Side-chain changes in an antibody Fv modelled against an RNA-binding protein

The starting design is an antibody Fv, a pair of heavy-chain and light-chain variable domains, which the model cannot place with confidence on its target, an RNA-binding protein. All structures and shifts in binding described here are computed, not measured.

Target sequence: MVKPSGFLNEHLDEKVELLLKDGSTIEGTLIGYDDHMNLVLEDSEEKKKDKHRRIGTIVLRGNNVVTINPA

Starting design: VH: EVQLQQSGPELVKPGASVKMSCKASGYDFTIGRIHWVKQKPGQGLEWIGYINPKKGRAKYNEKFKGKATLTSDKSSSTAYMELSSLASEDSAVYYCARSSSTSFRTYWGQGTLVTVSA VL: NIMMTQSPSSLAVSAGEKVTMSCKSSQSHSVDDVLLILLAWYQQKPGQSPKLLIYWPSKRDSGVPDRFTGSGSGTDFTLTISSVQAEDLAVYYCHQKQSLYTFGGGTKLEIK

In silico complex, binder last:
Amino acid sequence: MVKPSGFLNEHLDEKVELLLKDGSTIEGTLIGYDDHMNLVLEDSEEKKKDKHRRIGTIVLRGNNVVTINPA
Amino acid sequence: EVQLQQSGPELVKPGASVKMSCKASGYDFTIGRIHWVKQKPGQGLEWIGYINPKKGRAKYNEKFKGKATLTSDKSSSTAYMELSSLASEDSAVYYCARSSSTSFRTYWGQGTLVTVSA
Amino acid sequence: NIMMTQSPSSLAVSAGEKVTMSCKSSQSHSVDDVLLILLAWYQQKPGQSPKLLIYWPSKRDSGVPDRFTGSGSGTDFTLTISSVQAEDLAVYYCHQKQSLYTFGGGTKLEIK
Repeated sequence: MVKPSGFLNEHLDEKVELLLKDGSTIEGTLIGYDDHMNLVLEDSEEKKKDKHRRIGTIVLRGNNVVTINPA
Repeated sequence: EVQLQQSGPELVKPGASVKMSCKASGYDFTIGRIHWVKQKPGQGLEWIGYINPKKGRAKYNEKFKGKATLTSDKSSSTAYMELSSLASEDSAVYYCARSSSTSFRTYWGQGTLVTVSA
Repeated sequence: NIMMTQSPSSLAVSAGEKVTMSCKSSQSHSVDDVLLILLAWYQQKPGQSPKLLIYWPSKRDSGVPDRFTGSGSGTDFTLTISSVQAEDLAVYYCHQKQSLYTFGGGTKLEIK
């Protein structure tokens, strides 16, 4: 079994797409993470239904993340 | 164990260029960014830019575009900064720094003193 | 670009006193429950490289004494030293990574 940290480490400085529990998606460049799957994303955009906004650099709490995909 | 060893002090004339180095050890150099920071004597810290050694891509503070050029060499685990067209306002200590992607700790080099003197 | 403004520029206190210093961001980046400000506090003792104290406005780096507390949100952030020690003589910088990377001008702490 591949640990989630191995996947995240391989995608550092790369764009990822996150599906959140509320159904929104966030796309951004992965620049950091911790043991709890809290993620630091740079140049992030939030998409929620037909709404779209740039939200810059954020820390995303791991418990809100449903999926993480390479962008 | 993470260490950033910077090149020694430079005494240079106005109008010249200088290239300084930041040799990394104790981690995979291709993971994470190397940042460069300027500090004039008795003044605060000013971010210059970073380089991503994995892809060789750099990003610059607008104030330093045209002044600083960031490169890296994966085979020697070394990041470089070149400062061009040196003037007295470029006299400063220049730090390289690495942020850990998992702990968010920042590891700093010891600094490189650049003195621009006629 | 986000500008970081620190105040005061310097202060002097006696050992054991409480110190509070301020860092104000020119821009708030608040997005419901998913946004945290990537703000950090650095300590730079004379002749040394900067050292991380506080990140994610309030989380202490390992080995940082409990007397150091970070707080704030939105545009206003503070670093508090509850009982200043002689070894706390330093310049303290706030630093944000939210849009580019900018440092505040610093707060110089002196011990009387």

Numbering runs sequentially along each chain and follows no antibody scheme. Antibody residues are labelled heavy-chain or light-chain, and unlabelled residues belong to the target. Each variant is built on, and compared with, the best design so far, called the template.

With heavy-chain S101Y + light-chain Q98S, predicted binding is improved. A defined pose emerges in which heavy-chain Tyr101, in CDR-H3, lies against Leu12 and Ile31, hydrogen-bonds to Asp13 and pairs backbone to backbone with Tyr33. Tyrosine suits this mixed surface, offering both a broad ring and a polar tip. Light-chain Ser98 only grazes Glu42 and Thr57, although its share of the gain cannot be separated. Both changes enter the template.

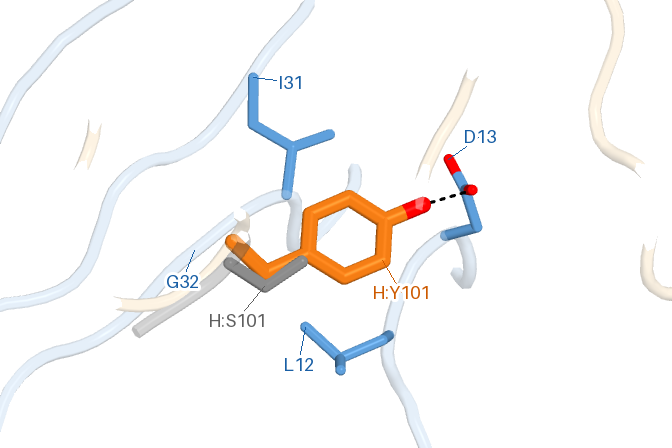
Heavy-chain S101Y beside Leu12, Asp13, Ile31 and Gly32, with the old side chain gray, the new one orange and target residues blue. Dashes in these pictures mark polar contacts in a single prediction; the text counts only contacts that most of the models share.

Heavy-chain K55T + light-chain S30D + V34R + K97H makes the Fv far more likely to bind, by the model. Valine at light-chain 34, in CDR-L1, hardly reaches the target. Arginine forms salt bridges with Asp22 and Glu46, hydrogen-bonds to Ser24 and the Arg61 backbone, and rests against Leu20 and Asn64. Neighbouring CDR-L1 residues also gain contacts with Ile58 and Arg61. These gains plausibly outweigh the nearby positive charges of Lys48 and Arg53 and the lost bridge from heavy-chain 55 to Glu14. Light-chain Asp30 makes no lasting contact, and light-chain His97 meets Thr57 as the lysine did. All four changes are carried forward.

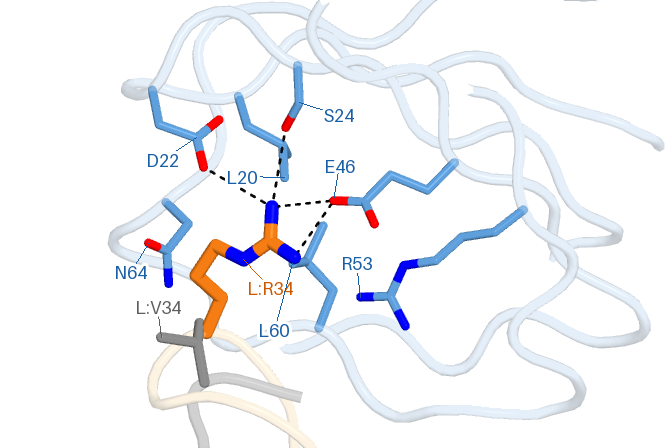
Light-chain V34R among Leu20, Asp22, Ser24, Glu46, Arg53, Leu60 and Asn64.

Predicted affinity falls sharply with heavy-chain R33Q + N52R + T102S + light-chain L35Y. Heavy-chain Arg33, in CDR-H1, bridges Asp13 and Glu42, whereas glutamine keeps only a hydrogen bond to Glu42. Heavy-chain Arg52 takes over the bridges, and light-chain Tyr35 adds contact with Ile26. However, heavy-chain Tyr101 loses Asp13 and Ile31, and heavy-chain Ser102 largely gives up Tyr33. Relocating the charge may preserve the ion pairs while unsettling the packing beside them.

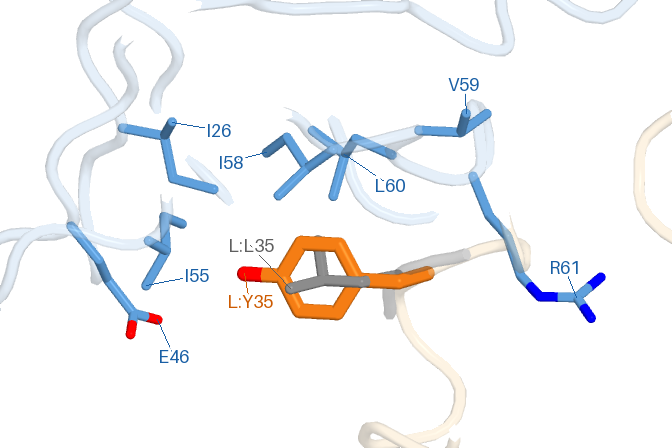
Light-chain L35Y with Ile26, Glu46, Ile55, Ile58, Val59, Leu60 and Arg61.

Heavy-chain K54R + F104K is predicted to destabilize the complex strongly. In CDR-H2, heavy-chain Arg54 retains the salt bridge to Glu14 and adds a hydrogen bond to the Leu12 backbone. The likelier cost is at heavy-chain 104, where phenylalanine covers Gly32, Tyr33 and Val40 but lysine merely brushes Asp35. A flexible, charged chain is a poor substitute for a flat ring on this largely nonpolar patch.

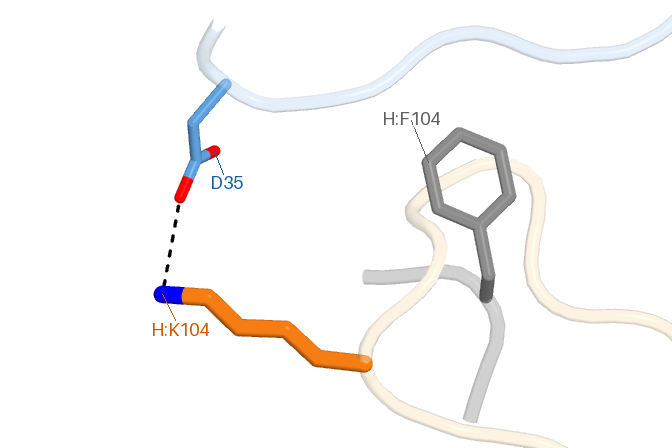
Heavy-chain F104K near Asp35, with the old binder superimposed on the new pose.

For heavy-chain N52R + F104I + light-chain L36M + S98T, predicted binding is reduced. Heavy-chain Arg52 gains a salt bridge to Asp13, and light-chain Met36 adds Asn38 to the leucine's contacts. Against this, light-chain Thr98 lacks the backbone hydrogen bond that the serine now makes with Thr57, and heavy-chain Ile104 leaves the phenylalanine's patch uncovered. Hydrophobicity alone thus seems insufficient at heavy-chain 104.

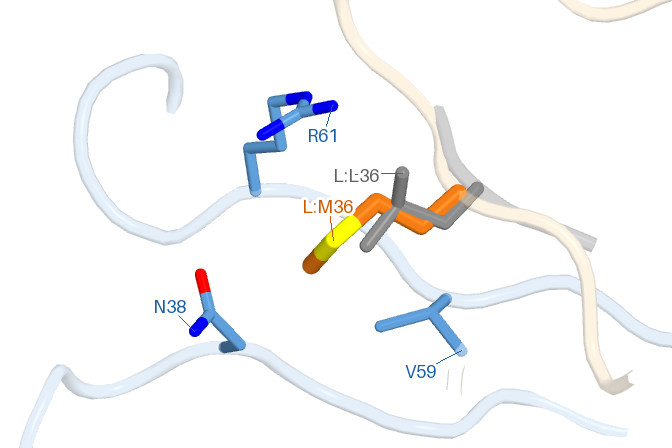
Light-chain L36M with Asn38, Val59 and Arg61.

The variant heavy-chain R33N + light-chain S98T is much less likely to bind, by the model. Here light-chain Thr98 keeps the backbone bond to Thr57, which points to the heavy-chain change. Short, neutral asparagine cannot replace the arginine's bridges to Asp13 and Glu42, and only skims Ile31. Heavy-chain Tyr101 also loses Asp13 and heavy-chain Thr102 loses Tyr33, suggesting that the arginine helps to position CDR-H3.

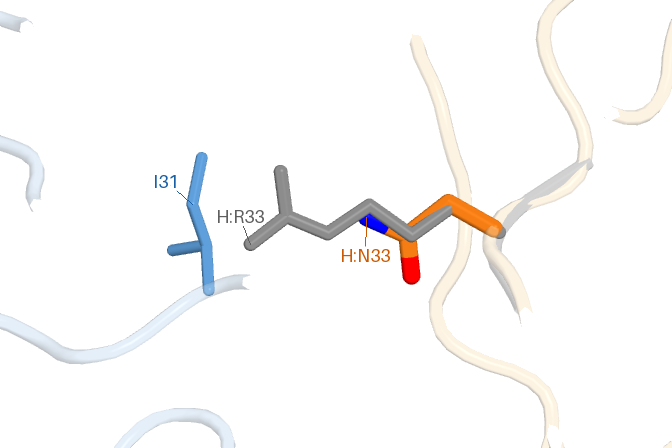
Heavy-chain R33N near Ile31, with the old binder superimposed on the new pose.

Light-chain D32S + L38I brings a large fall in predicted affinity. Light-chain Leu38 spans Val40, Thr57, Ile58 and Val59, while isoleucine, which branches closer to the backbone, holds only the valines. Light-chain Ser32 gives up a marginal contact with Arg53, which pairs with light-chain Asp30 instead. Light-chain Ser98 loses its bond to Thr57 and heavy-chain Lys54 its bridge to Glu14, so these modest changes may shift the whole Fv.

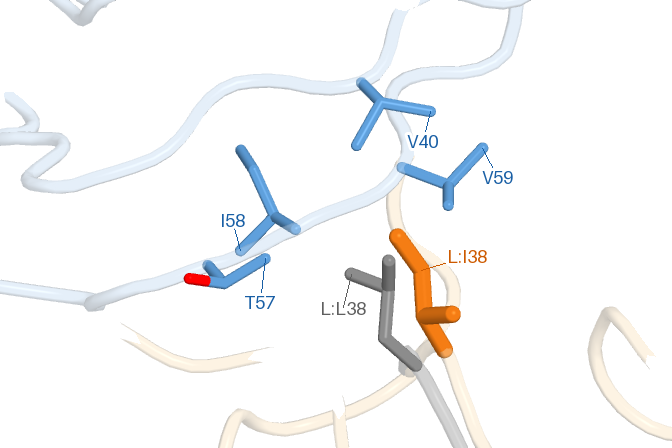
Light-chain L38I with Val40, Thr57, Ile58 and Val59.

Light-chain V31L + L35F is predicted to stabilize the complex. The longer leucine at light-chain 31 reaches Ile55, where valine has no persistent partner. Phenylalanine at light-chain 35 keeps Ile58 and Leu60 and extends to Ile26 and Ile55. Fuller burial of this aliphatic cluster probably explains the gain, despite light-chain Trp56 losing Val40. Both changes join the template.

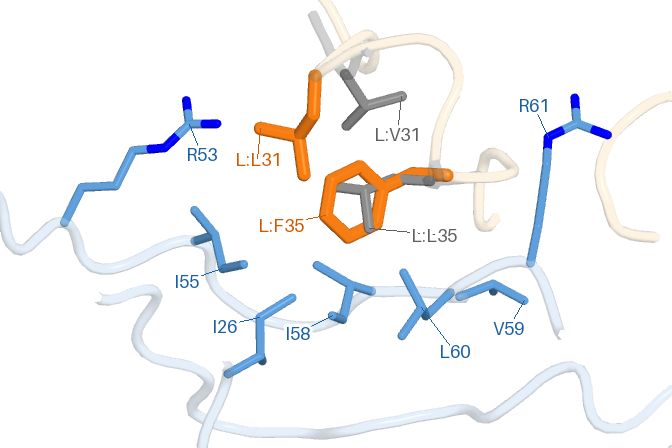
Light-chain V31L + L35F with Ile26, Arg53, Ile55, Ile58, Val59, Leu60 and Arg61.

Predicted affinity falls with light-chain R34Y + F35T. Light-chain Tyr34 preserves the packing and the backbone bond to Arg61, but forfeits the arginine's links to Asp22, Glu46 and Ser24. Glu46 now lies near the like-charged light-chain Asp32. The small light-chain Thr35 retains only Ile58 from the aliphatic cluster. Lost charge pairing and lost burial could each account for the result.

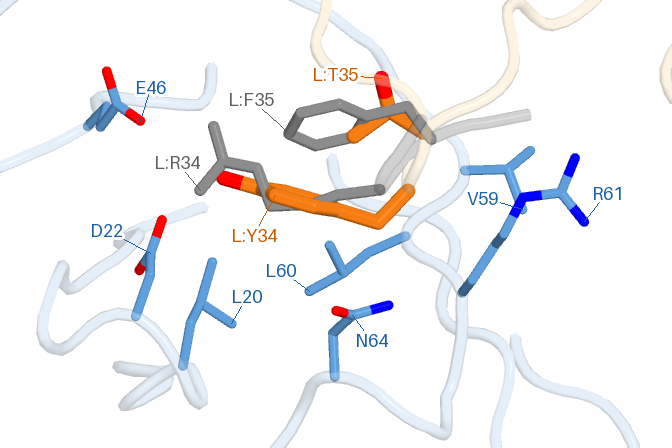
Light-chain R34Y + F35T with Leu20, Asp22, Glu46, Val59, Leu60, Arg61 and Asn64.

Heavy-chain T102F + light-chain L36A leaves the Fv less likely to bind, by the model. Heavy-chain Phe102 meets Tyr33 just as threonine does, so its bulk finds no new partner. Light-chain Ala36 keeps its packing and backbone bond with Val59 but no longer reaches Arg61. That loss may matter, although small gains elsewhere leave the explanation incomplete.

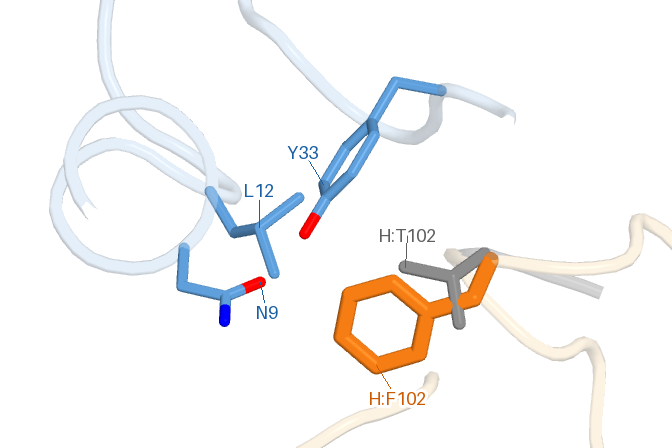
Heavy-chain T102F with Asn9, Leu12 and Tyr33.

With heavy-chain R33H + light-chain K59Q, predicted binding is reduced. Histidine, shorter than arginine and mostly neutral, settles against Ile31 and hydrogen-bonds to its backbone in place of bridging Asp13 and Glu42. Heavy-chain Tyr50 and Thr55 pick up hydrogen bonds to these acids, apparently without compensating. Heavy-chain Tyr101 loses Leu12 and its bond to Asp13, and heavy-chain Lys54 loses Glu14. The light-chain change, in CDR-L2, removes only a glancing contact with Asp34.

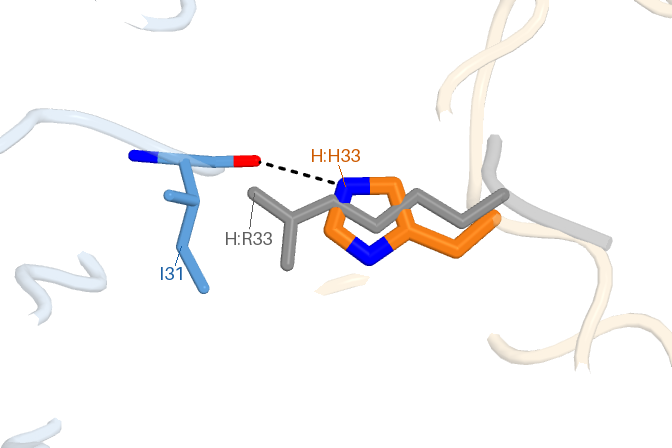
Heavy-chain R33H near Ile31, with the old binder superimposed on the new pose.

Heavy-chain N52D + K54A + light-chain D32T + D33Y is predicted to destabilize the complex severely. No reliable pose remains, so only the old contacts can be read. In the template, heavy-chain Asn52 hydrogen-bonds to Asp13, which would probably repel an aspartate. Heavy-chain Lys54 bridges Glu14 and light-chain Asp32 bridges Arg53, pairings that neutral replacements cannot make. Light-chain Asp33 has a backbone hydrogen bond to Arg61. The cost cannot be assigned to any one change.

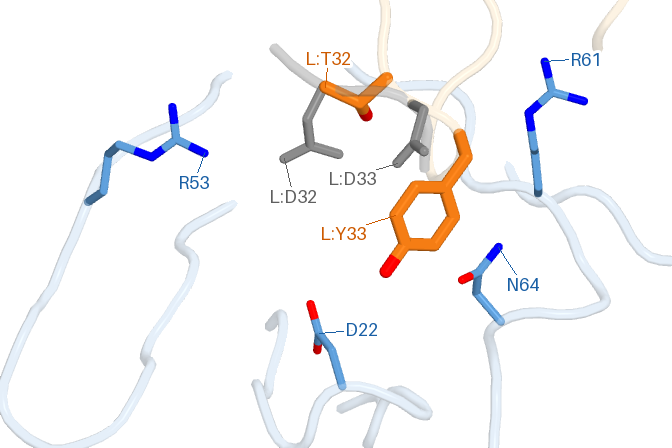
Light-chain D32T + D33Y with Asp22, Arg53, Arg61 and Asn64.

Predicted affinity drops steeply for heavy-chain F104K + light-chain D32E. Light-chain Glu32 preserves the bridge to Arg53, whereas heavy-chain Lys104 has no sustained contact. Heavy-chain Tyr101 shifts onto the vacated Gly32 and Val40, abandoning Leu12 and Asp13. One ring evidently cannot cover both patches, which again implicates the loss of the phenylalanine.

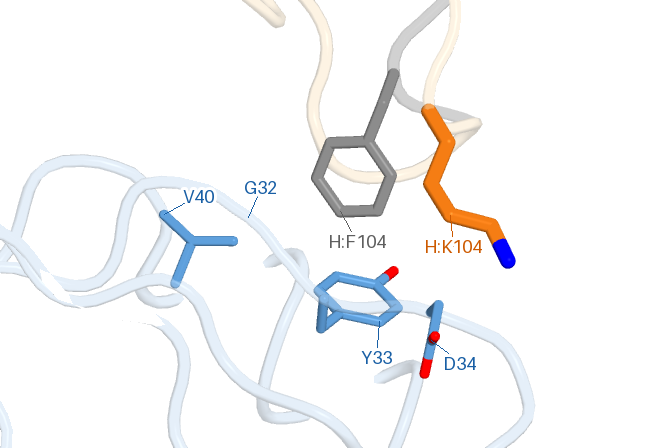
Heavy-chain F104K with Gly32, Tyr33, Asp34 and Val40.

By the model, heavy-chain Y101H + light-chain D33L is far less likely to bind. Heavy-chain His101 keeps Leu12 and the backbone bond with Tyr33, and finds Asn9, but it loses the tyrosine's hold on Asp13 and Ile31. Light-chain Leu33 retains the backbone bond to Arg61, while light-chain Ser98 loses its bond to Thr57. The smaller ring is a plausible cause, though removing a negative charge near Arg61 may contribute.

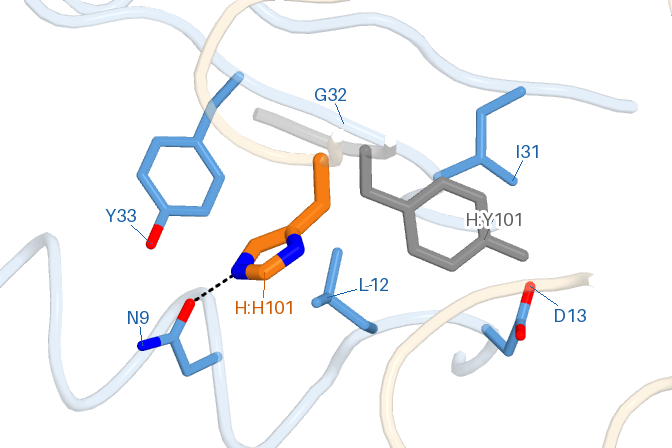
Heavy-chain Y101H with Asn9, Leu12, Asp13, Ile31, Gly32 and Tyr33.

Heavy-chain F104D + light-chain S98Q is predicted to destabilize the complex. Aspartate, like lysine and isoleucine, fails to hold the patch formed by Gly32, Tyr33 and Val40. Restoring the original glutamine at light-chain 98, in CDR-L3, reduces the backbone bond with Thr57 to a faint contact. Both losses probably count.

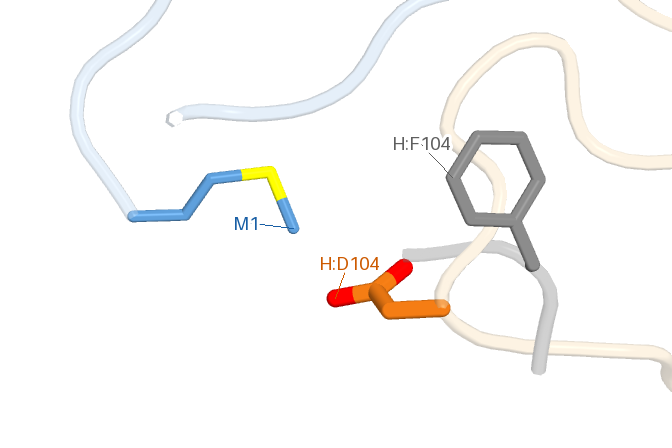
Heavy-chain F104D with Met1, the old binder superimposed on the new pose.

For heavy-chain S99I + light-chain L31Q, predicted binding is reduced. Neither serine nor isoleucine at heavy-chain 99 engages the target, so any effect there would be indirect. Polar glutamine at light-chain 31 gives up the leucine's contact with Ile55, consistent with a need for a nonpolar side chain long enough to reach it.

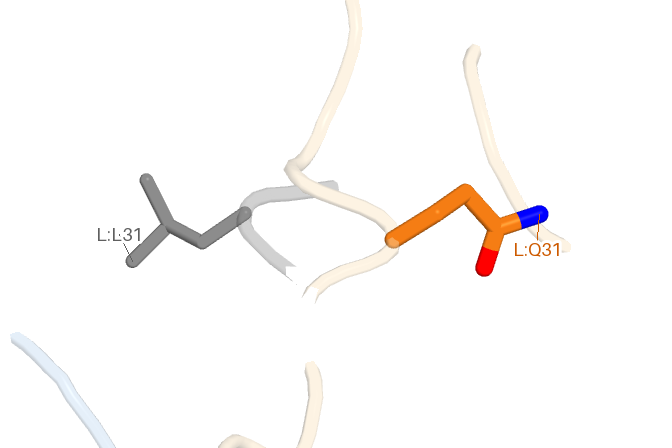
Light-chain L31Q, with the old binder superimposed on the new pose and no target residue close enough to draw.

The best design overall is therefore the template carrying heavy-chain K55T + S101Y and light-chain S30D + V31L + V34R + L35F + K97H + Q98S. Its interface is modelled with confidence, and its predicted binding is far better than that of the starting design.

Final design: VH: EVQLQQSGPELVKPGASVKMSCKASGYDFTIGRIHWVKQKPGQGLEWIGYINPKTGRAKYNEKFKGKATLTSDKSSSTAYMELSSLASEDSAVYYCARSSYTSFRTYWGQGTLVTVSA VL: NIMMTQSPSSLAVSAGEKVTMSCKSSQSHDLDDRFLILLAWYQQKPGQSPKLLIYWPSKRDSGVPDRFTGSGSGTDFTLTISSVQAEDLAVYYCHQHSSLYTFGGGTKLEIK

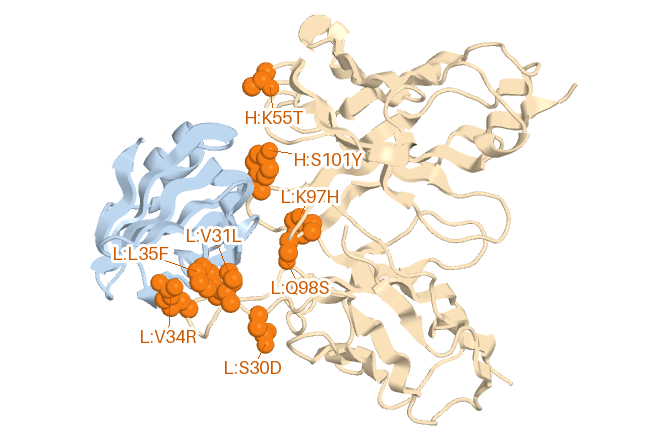
The final complex, with the target pale blue, the binder pale orange and side chains that differ from the start as orange spheres.

The predictions favor a binder that covers this target's nonpolar patches and matches the charges around them, although no variant tests a change alone. On the heavy-chain side, they favor tyrosine at 101 for Leu12, Asp13 and Ile31, and phenylalanine at 104 for Gly32, Tyr33 and Val40. Arginine at heavy-chain 33 and lysine at 54 answer the acidic Asp13, Glu42 and Glu14, supported by neutral asparagine at heavy-chain 52.

On the light-chain side, they favor arginine at 34 for Asp22 and Glu46, an acid at 32 for Arg53, and large nonpolar residues at 31, 35, 36 and 38 along Ile26 and the stretch from Ile55 to Arg61. Backbone hydrogen bonds to Thr57, Val59 and Arg61 secure that stretch, while light-chain Trp56 rests against Asp34, Asn38 and Val59. The modelled results argue against replacing the key aromatic rings with smaller or charged side chains, neutralizing or relocating the arginines, and shortening or reshaping the nonpolar residues of CDR-L1.